# Shaping a minibinder against a DUF3168 protein

The target is a DUF3168 domain-containing protein from Methylocystaceae: MTPLKAFKIAVVEALKVDAGVASIVGGKIYDEVPRDHRGEPTDANAPFVYLGPIGWRRLELGCNPGYDVALRLYAVSTKFGREEVWALHEAMRLAFDLKTLTLAGGHLMTPFRAMAGGDVIALPSPKECFLDLRTQLSDATPYP

The starting design is a 69-residue minibinder with three helices: SEDKLARQERENLERAKALAASGSPEAKNGFAHLKLIADNPEFPEDLRREARSVYGDNFQKYIDQLKRQ

Backbone model:
């Protein structure tokens, strides 16, 4: 399994099993913004989390490649006010900040660092917060 | 929370060291991760120096051993 695929799977699983996140969204963790049957973004399943962009830069580690990885997560709520979306943001931050995940394929990662977060003030509904996370991966992939 | 961060960083370094010293085919992944820590400015300098030292003391020996086999 490639390191970025293993990473994405581990992130989704970590969100699903985290008690703080699950208490707010249950299992509603999506790989991208949910869409209705017409392909339009929808908040019908709110509250939920979805994954934003994953970006990477190569690191030269000698015997194996590595990756400096940036991940954005989004928290979405339709409740009046901003309490639920910020509670979900904090649950996500506590789930990941300063922690490592076990990755399939034997890939290793450094502890996540929460680098930035905030709400989207321009929209009255849905309420949305983002969380930007940074980590580094060492690629354990055997020879191609 | 600083103590928690320091513990996580130490555990990450110790996992990489153990893997590098394992004698298994995966030992190269340990060395790669030691270098990743050594080059990561977000890690405390004492851990970076340790990662660099363990790598420098052992990586060439590991490569030389593989070439003889």
């Amino acid at each position: 399994m490639t390191p970025l695929k293993a990473f994405k799977i581990a992130v989704v699983e970590a969100l699903k099993v985290d008690a703080g996140v699950a208490s707010i969204v249950g299992g509603k963790i999506y790989d991208e913004v949910p869409r209705d049957h017409r392909g339009e973004p929808t908040d019908a399943n709110a509250p939920f989390v979805y994954l934003g962009p994953i970006g990477w830069r190569r690191l030269e580690l000698g015997c194996n490649p590595g990756y400096d990885v940036a991940l954005r997560l989004y928290a979405v709520s339709t409740k009046f006010g901003r309490e639920e979306v910020w509670a979900l943001h904090e649950a996500m931050r506590l789930a990941f900040d300063l922690k490592t995940l076990t990755l399939a394929g034997g890939h290793l990662m450094t502890p996540f660092r929460a680098m930035a977060g905030g709400d989207v003030i321009a929209l009255p509904s849905p309420k949305e917060c983002f969380l930007d996370l940074r980590t580094q991966l060492s690629d354990a992939t055997p020879y191609p | 929370s600083e103590d928690k961060l320091a513990r996580q960083e130490r555990e990450n370094l110790e996992r990489a060291k153990a893997l590098a010293a394992s004698g298994s085919p995966e030992a190269k992944n340990g060395f790669a991760h030691l270098k990743l820590i050594a080059d990561n400015p977000e890690f405390p300098e004492d851990l970076r120096r340790e990662a660099r030292s363990v790598y420098g003391d052992n990586f060439q020996k590991y490569i030389d051993q593989l070439k003889r086999q």

The site spans target strand residues, including Arg113 and Gln136 to Ser138, and nearby loops carrying Leu61, Cys63, Asn64 and Leu108 to Pro111. The binder's second helix lies across the middle, flanked by its first helix and the loop around position 42.

All structures and binding effects here are computed, and would need experiments to confirm them. Each step makes substitutions in the binder's running best and is compared with it.

## His33 to Phe, Glu42 to Asn, Phe59 to Met

Do these substitutions tighten or loosen the modelled complex? Neither: it is about the same, so the starting design stays.

On helix 2, Phe33 gives up histidine's hydrogen bond to target Ser138 but adds contact with target Thr110. Asn42 loses the salt bridge to target Arg113, and Met59 only grazes target Cys63. New hydrogen bonds elsewhere may offset these losses.

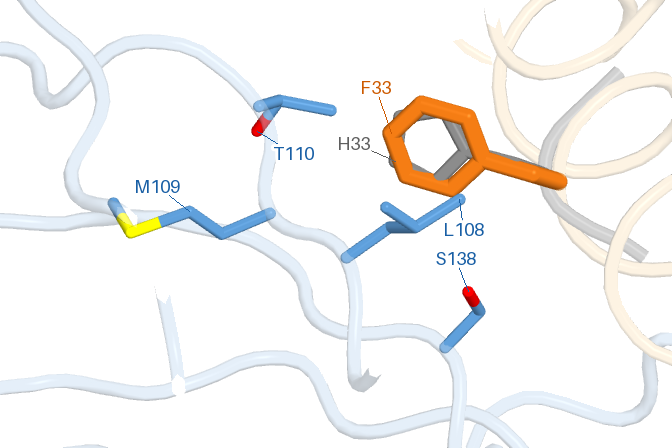
His33 to Phe beside target Leu108, Met109, Thr110 and Ser138, with the old side chain gray, the new one orange and the target's residues blue. Each close-up shows one of several predicted models, with close polar atoms joined by dashes; the description keeps to bonds found in a majority of the models.

## Asn12 to Met

Is the Met12 variant predicted to outperform the running best? No, it underperforms.

From helix 1, Asn12 hydrogen-bonds to the backbone of target Met109. Methionine rests against target Thr110 and Pro111 but cannot replace that bond, and the binder's His33 and Leu36 lose some packing. An exposed backbone probably suits a polar partner better.

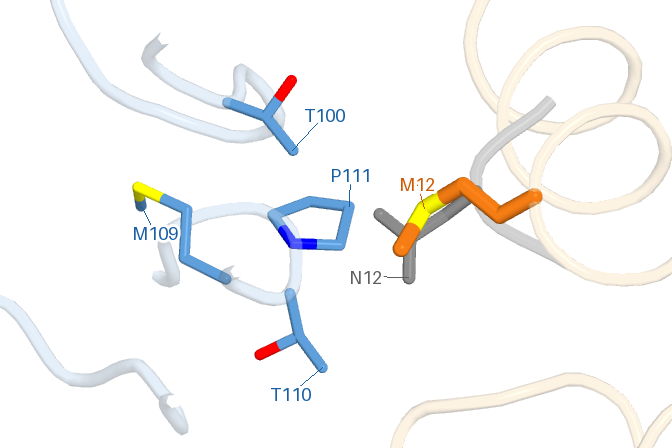
Asn12 to Met near target Met109, Thr110 and Pro111.

## Glu9 to Asn

Can the Asn9 variant out-bind the running best in the model? No, it falls short.

Glu9, on helix 1, forms a salt bridge with target Arg113, while asparagine hardly reaches that residue or target Pro111. It is both shorter and uncharged, so the lost charge alone need not be the cause.

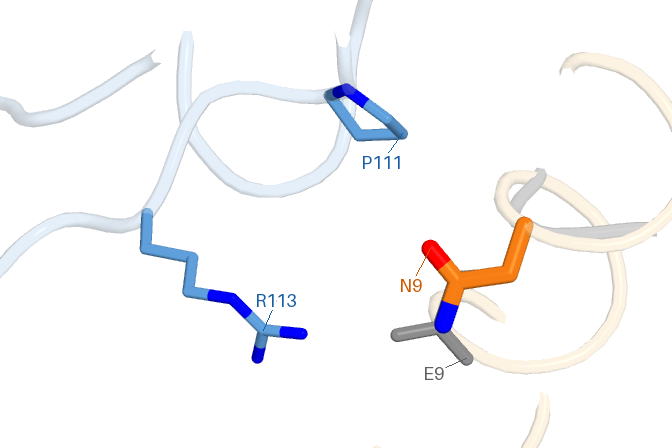
Glu9 to Asn near target Pro111 and Arg113.

## Lys28 to Ile

Does Lys28 to Ile improve predicted binding, or is it a liability? It improves binding and becomes the running best.

On helix 2, lysine only brushes the target's loops. Isoleucine settles against target Cys63 and Pro142, nonpolar neighbours that plausibly favor a branched hydrocarbon. The binder's Asn29 also switches its hydrogen bonding from target Asn64 to target Ser138 and the Gly106 backbone.

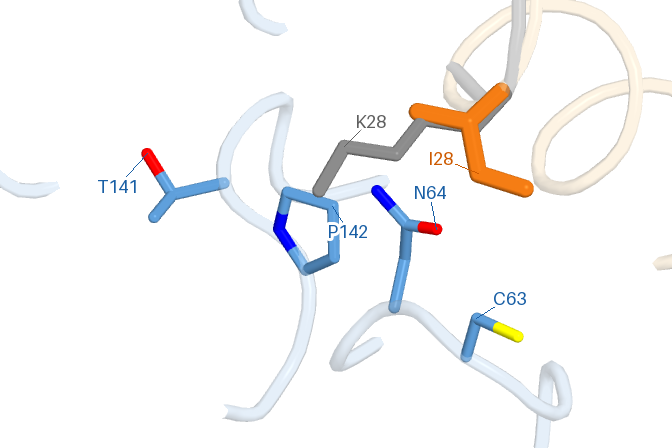
Lys28 to Ile among target Cys63, Asn64, Thr141 and Pro142.

## Gln8 to Lys, Leu19 to Met, Asn29 to His

Is predicted binding increased, decreased or unchanged by this trio? It is decreased.

The binder adopts a different pose. Lys8 leaves target Leu98 and Pro111, Met19 meets target Cys63, and His29 moves toward target Leu59 and Leu61, hydrogen-bonding to target Gln136 and Ser138. With the whole interface rearranged, no single substitution can be blamed.

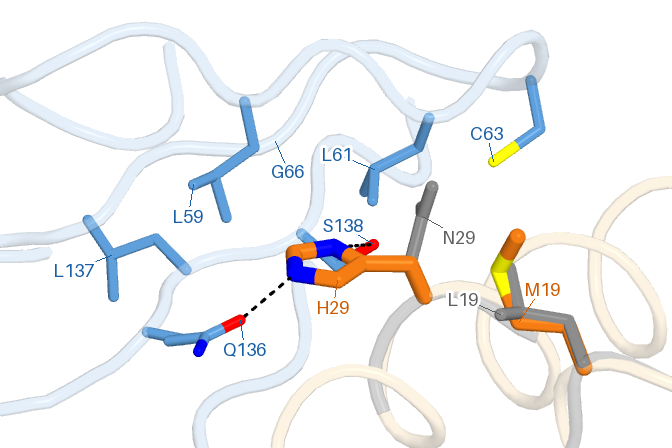
Asn29 to His and Leu19 to Met near target Leu59, Leu61, Cys63, Gln136 and Ser138, with the old binder laid onto the new pose.

## Ile28 to Asn

What is the computed effect of Ile28 to Asn? It is unfavorable, and Ile28 stays.

Asparagine loses the snug fit against target Cys63 and Pro142, only skimming target Asn64 and Pro142. Together with the lysine result, this suggests a preference for a hydrophobic side chain here.

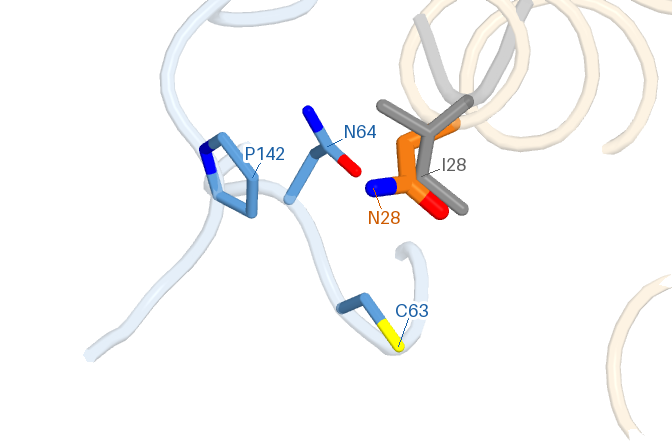
Ile28 to Asn near target Cys63, Asn64 and Pro142.

## Glu9 to Arg, Ala32 to Thr, Glu42 to Arg

Does this combination tighten or loosen the modelled complex? It loosens it greatly, leaving no reliable pose.

Both glutamates pair with target Arg113 in the running best, so arginines there could repel it. Thr32 also adds bulk where alanine sits against target Leu61 and Asn64. Either problem could contribute.

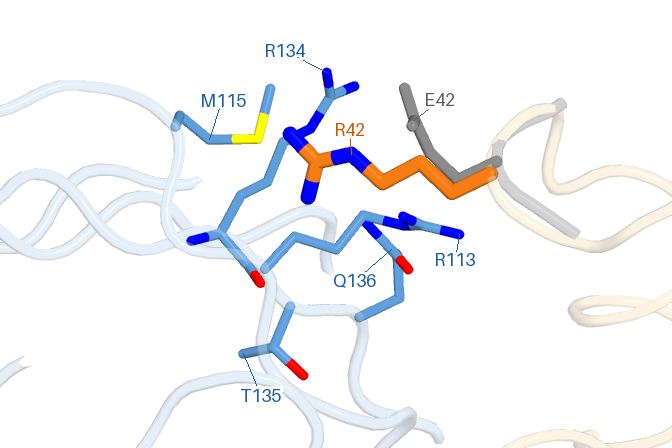
Glu42 to Arg near target Arg113, Arg134 and Gln136, with the variant laid onto the earlier pose.

## Ser1 to Val, Asn29 to Lys, His33 to Val

Is this variant expected to outperform the running best? No, it does far worse, and its placement is uncertain.

Ser1 is peripheral, but Asn29 and His33 both hydrogen-bond to target Ser138. Valine can neither make that bond nor match a ring's reach across target Leu108 and Met109, which may explain part of the loss.

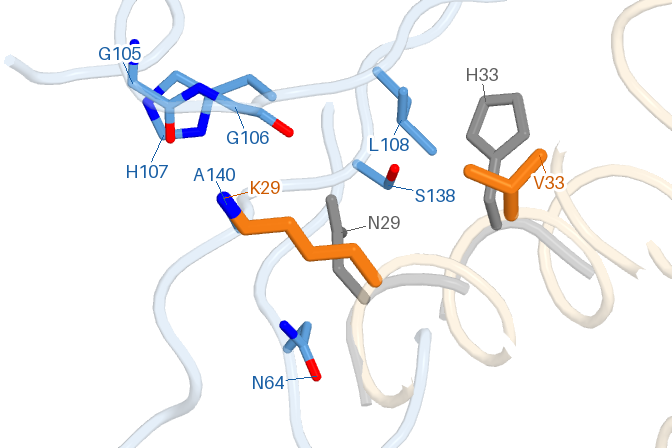
Asn29 to Lys and His33 to Val near target Gly106, Leu108 and Ser138, with the variant laid onto the earlier pose.

## Ser1 to Trp, Asn29 to Leu, Asn40 to Ile

Can this variant out-bind the running best in the model? No, it comes up short.

Trp1 makes only glancing contact. Leu29 lies against target Leu108, Ser138 and Ala140 without asparagine's hydrogen bonds, and Ile40 swaps a hydrogen bond to target Gln136 for packing. The new nonpolar contacts apparently do not compensate, though the individual effects cannot be separated.

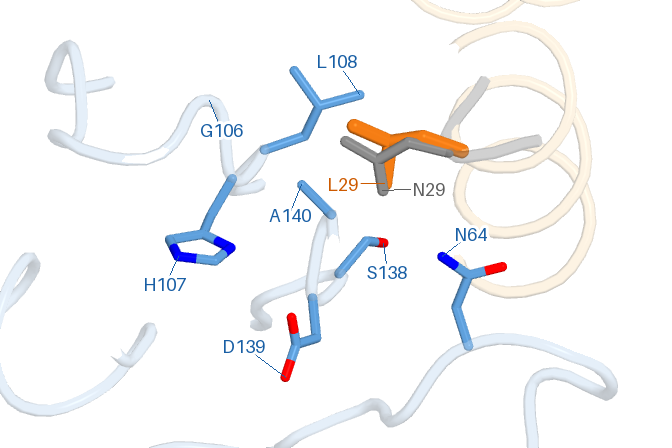
Asn29 to Leu near target Gly106, Leu108, Ser138 and Ala140.

## Gln8 to Ile, Glu42 to His

Is this pair a predicted improvement or a liability? It is a liability.

Ile8 touches target Leu98 and Pro111 just as glutamine does. His42 keeps the backbone hydrogen bond to target Arg113 but loses the salt bridge, and the binder's Asn29 lets go of target Ser138. The lost polar contacts are a possible cause.

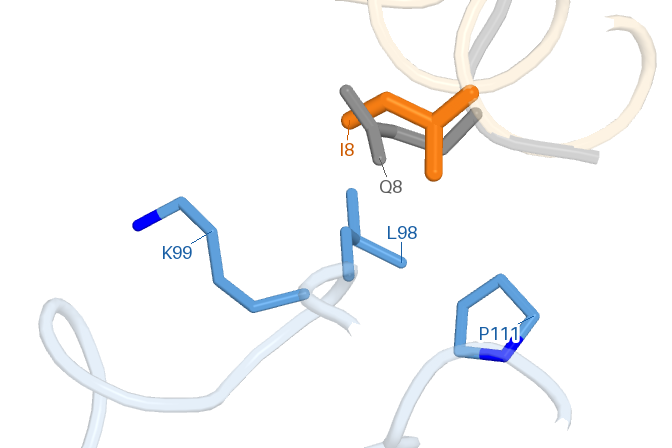
Gln8 to Ile near target Leu98, Lys99 and Pro111.

## Glu2 to Asp, Asn29 to Arg, Ala32 to Arg

Does predicted binding rise, fall or hold with these substitutions? It falls sharply, and no dependable pose emerges.

Glu2 has no lasting contact with the target. Positions 29 and 32, however, face it closely from helix 2, where long, charged arginines may be hard to accommodate.

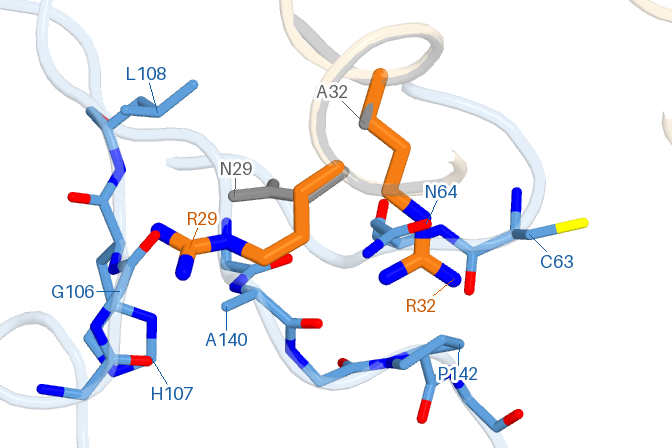
Asn29 to Arg and Ala32 to Arg near target Asn64, Gly106 and Ala140, with the variant laid onto the earlier pose.

## Lys35 to Arg, Glu42 to Gln

How does this pair affect computed binding? Very unfavorably: the model cannot place the binder with confidence.

Lys35 lies against target Leu61, and arginine keeps its charge with a broader tip. Gln42 removes the charge that pairs with target Arg113. The old contacts do not explain so large a loss from such conservative changes.

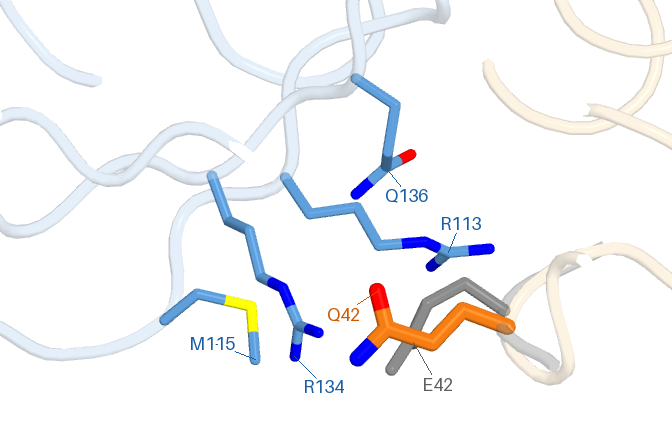
Glu42 to Gln near target Arg113, Arg134 and Gln136, with the variant laid onto the earlier pose.

## Gln8 to Ala, Asn40 to Thr

Do these substitutions tighten or loosen the modelled complex? They tighten it, and both carry forward.

Ala8 keeps contact with target Leu98 and Pro111 using only a methyl group, and alanine generally favors helices. In the loop, Thr40 leans on target Gln136 instead of hydrogen-bonding to it. The binder's Leu36 trades target Leu59 for Thr110, and its Glu42 loses the backbone bond to target Arg113. These contacts do not reveal which substitution helps.

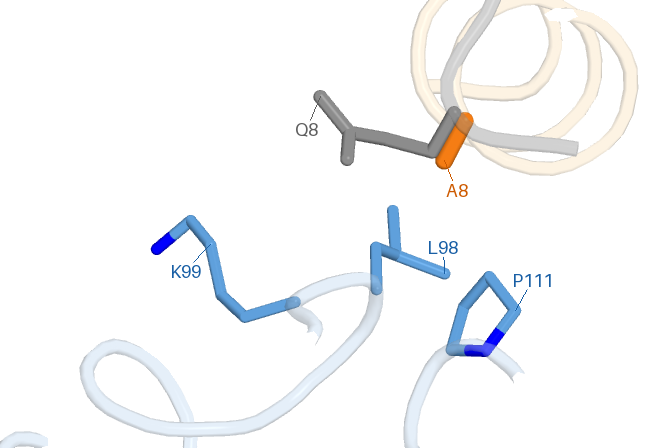
Gln8 to Ala near target Leu98, Lys99 and Pro111.

## Leu36 to Phe

Is the Phe36 variant predicted to beat the running best? No, it trails by a wide margin.

Leu36 sits at the centre, among target Leu61, Thr110 and Gln136 to Ser138. Phenylalanine keeps these neighbours and adds target Leu59, but the binder's Ala32 and Lys35 lose target Leu61, and its Ile28 loses target Cys63. The larger ring probably wedges helix 2 out of its seat.

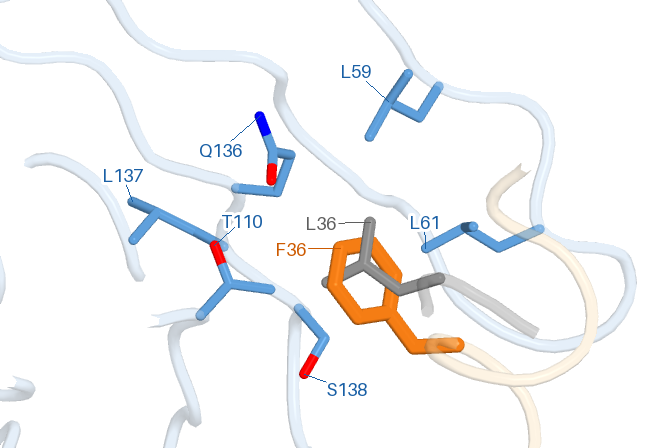
Leu36 to Phe among target Leu59, Leu61, Thr110, Gln136, Leu137 and Ser138.

## Glu42 to Asp

Can the Asp42 variant out-bind the running best in the model? No, it roughly ties, and Glu42 stays.

At this point Glu42 rests against target Arg113 and forms its salt bridge with target Arg134. The shorter aspartate loses that bridge, but its backbone hydrogen-bonds to target Arg113. The trade appears about even.

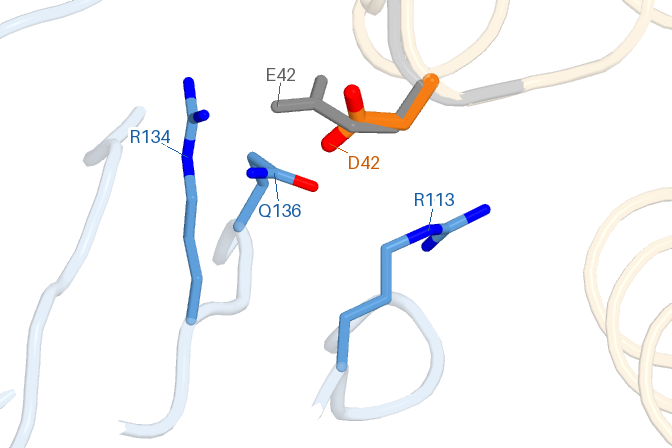
Glu42 to Asp near target Arg113, Arg134 and Gln136.

## Glu9 to Gln, Asn29 to Pro, Gln65 to Ala

Does this trio help or hinder predicted binding? It helps, and all three enter the running best.

Gln9 gives up the salt bridge to target Arg113, which the binder's Glu42 takes over. Pro29 loses the hydrogen bond to target Gly106 but stays against target Ala140, and its ring may steady the early part of helix 2. Position 65 stays clear of the target.

Elsewhere, the binder's Leu19 gains contact with target Leu108, and its Tyr62 hydrogen-bonds to target Asn64. The benefit may come from this resettling, and no one substitution can claim it.

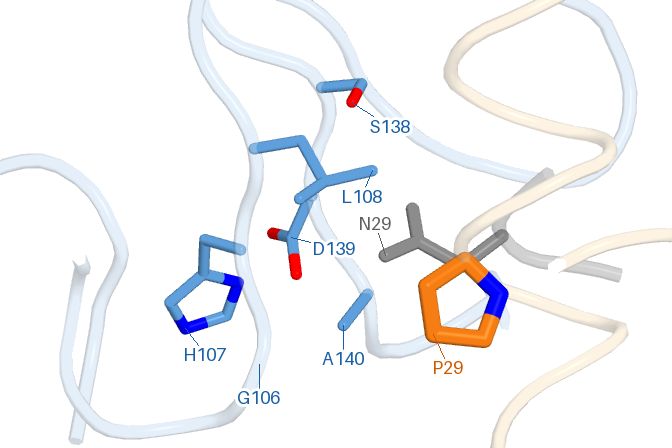
Asn29 to Pro near target Gly106, Leu108, Ser138 and Ala140.

## Ile28 to Ala, His33 to Leu, Glu42 to Tyr

Is computed binding increased, decreased or unchanged here? It is greatly decreased.

Ala28 no longer reaches target Pro142. Leu33 retains only target Leu108, losing histidine's wider packing and its bond to target Ser138. Tyr42 abandons target Arg113 for Gln136. The damage is probably shared across the interface.

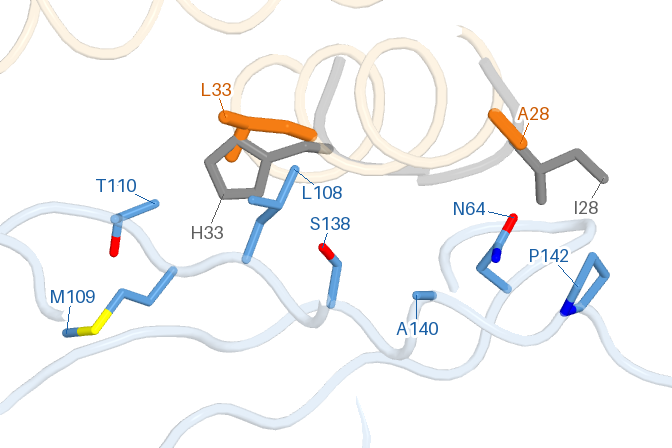
His33 to Leu and Ile28 to Ala near target Leu108, Ser138 and Pro142.

## Leu19 to Ala, Ala32 to Tyr, Leu66 to Glu

What is the predicted effect of these substitutions? Binding suffers badly.

Ala19 loses target Leu108, and Glu66, on helix 3, loses leucine's contact with target Cys63 and Pro142. Tyr32 reaches target Cys63, but the binder's Ile28, Leu36 and Tyr62 each shed contact. Lost hydrophobic cover and crowding could both contribute.

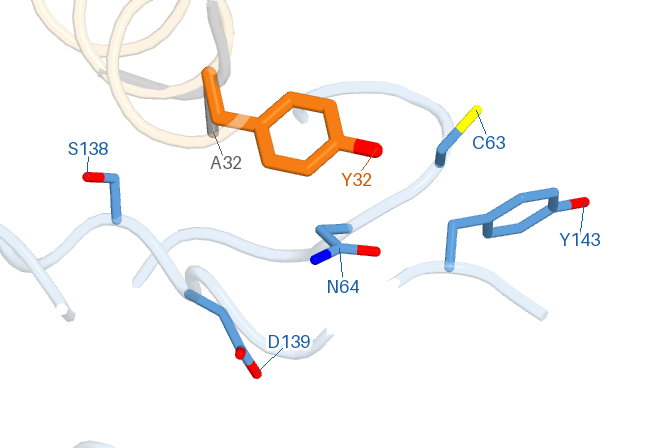
Ala32 to Tyr near target Cys63, Asn64 and Ser138.

## Ala32 to Ile

Does Ala32 to Ile tighten or loosen the modelled complex? It loosens it, so alanine stays.

Isoleucine adds target Cys63 to alanine's contact with target Asn64. As in the Tyr32 variant, the binder's Ile28 loses target Pro142, Leu36 loses target Thr110, and Tyr62 loses its bond to target Asn64. Bulk here seems to push neighbouring contacts apart.

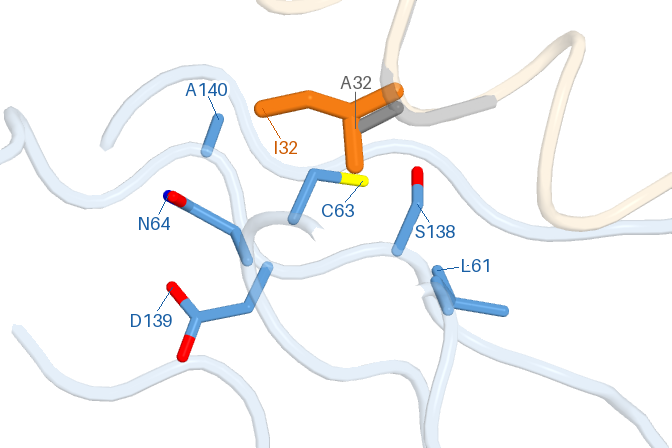
Ala32 to Ile near target Leu61, Cys63 and Asn64.

## The resulting design

The overall best carries Gln8 to Ala, Glu9 to Gln, Lys28 to Ile, Asn29 to Pro, Asn40 to Thr and Gln65 to Ala. It is predicted to bind far better than the start, with a confidently modelled interface.

Its sequence is: SEDKLARAQRENLERAKALAASGSPEAIPGFAHLKLIADTPEFPEDLRREARSVYGDNFQKYIDALKRQ

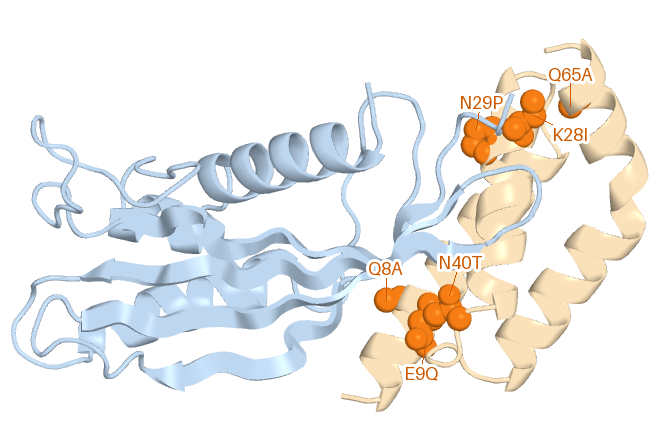
The final complex, with the target pale blue, the binder pale orange and the side chains that differ from the start as orange spheres.

## What this target wants

The predictions favor a closely fitting second helix: hydrophobic Ile28 against target Pro142, small Ala32 beside target Asn64, and Leu36 at the centre. His33 covers target Leu108 to Thr110 and bonds to target Ser138. Phenylalanine is tolerated there in one combination, while valine and leucine appear only in much poorer variants.

Around that core, the models favor Asn12 for the backbone of target Met109 and an acidic residue at 42 near target Arg113. The binder's Leu19, Tyr62 and Leu66 support the edges. Ala8, Gln9, Pro29 and Thr40 arrive in groups, so their separate value is unknown.

The predictions argue against extra bulk at binder positions 32 and 36, polar side chains at 28, methionine at 12 and asparagine at 9. More tentatively, they also disfavor positive charge facing target Arg113. A larger side chain that gains a contact for itself can cost its neighbours theirs.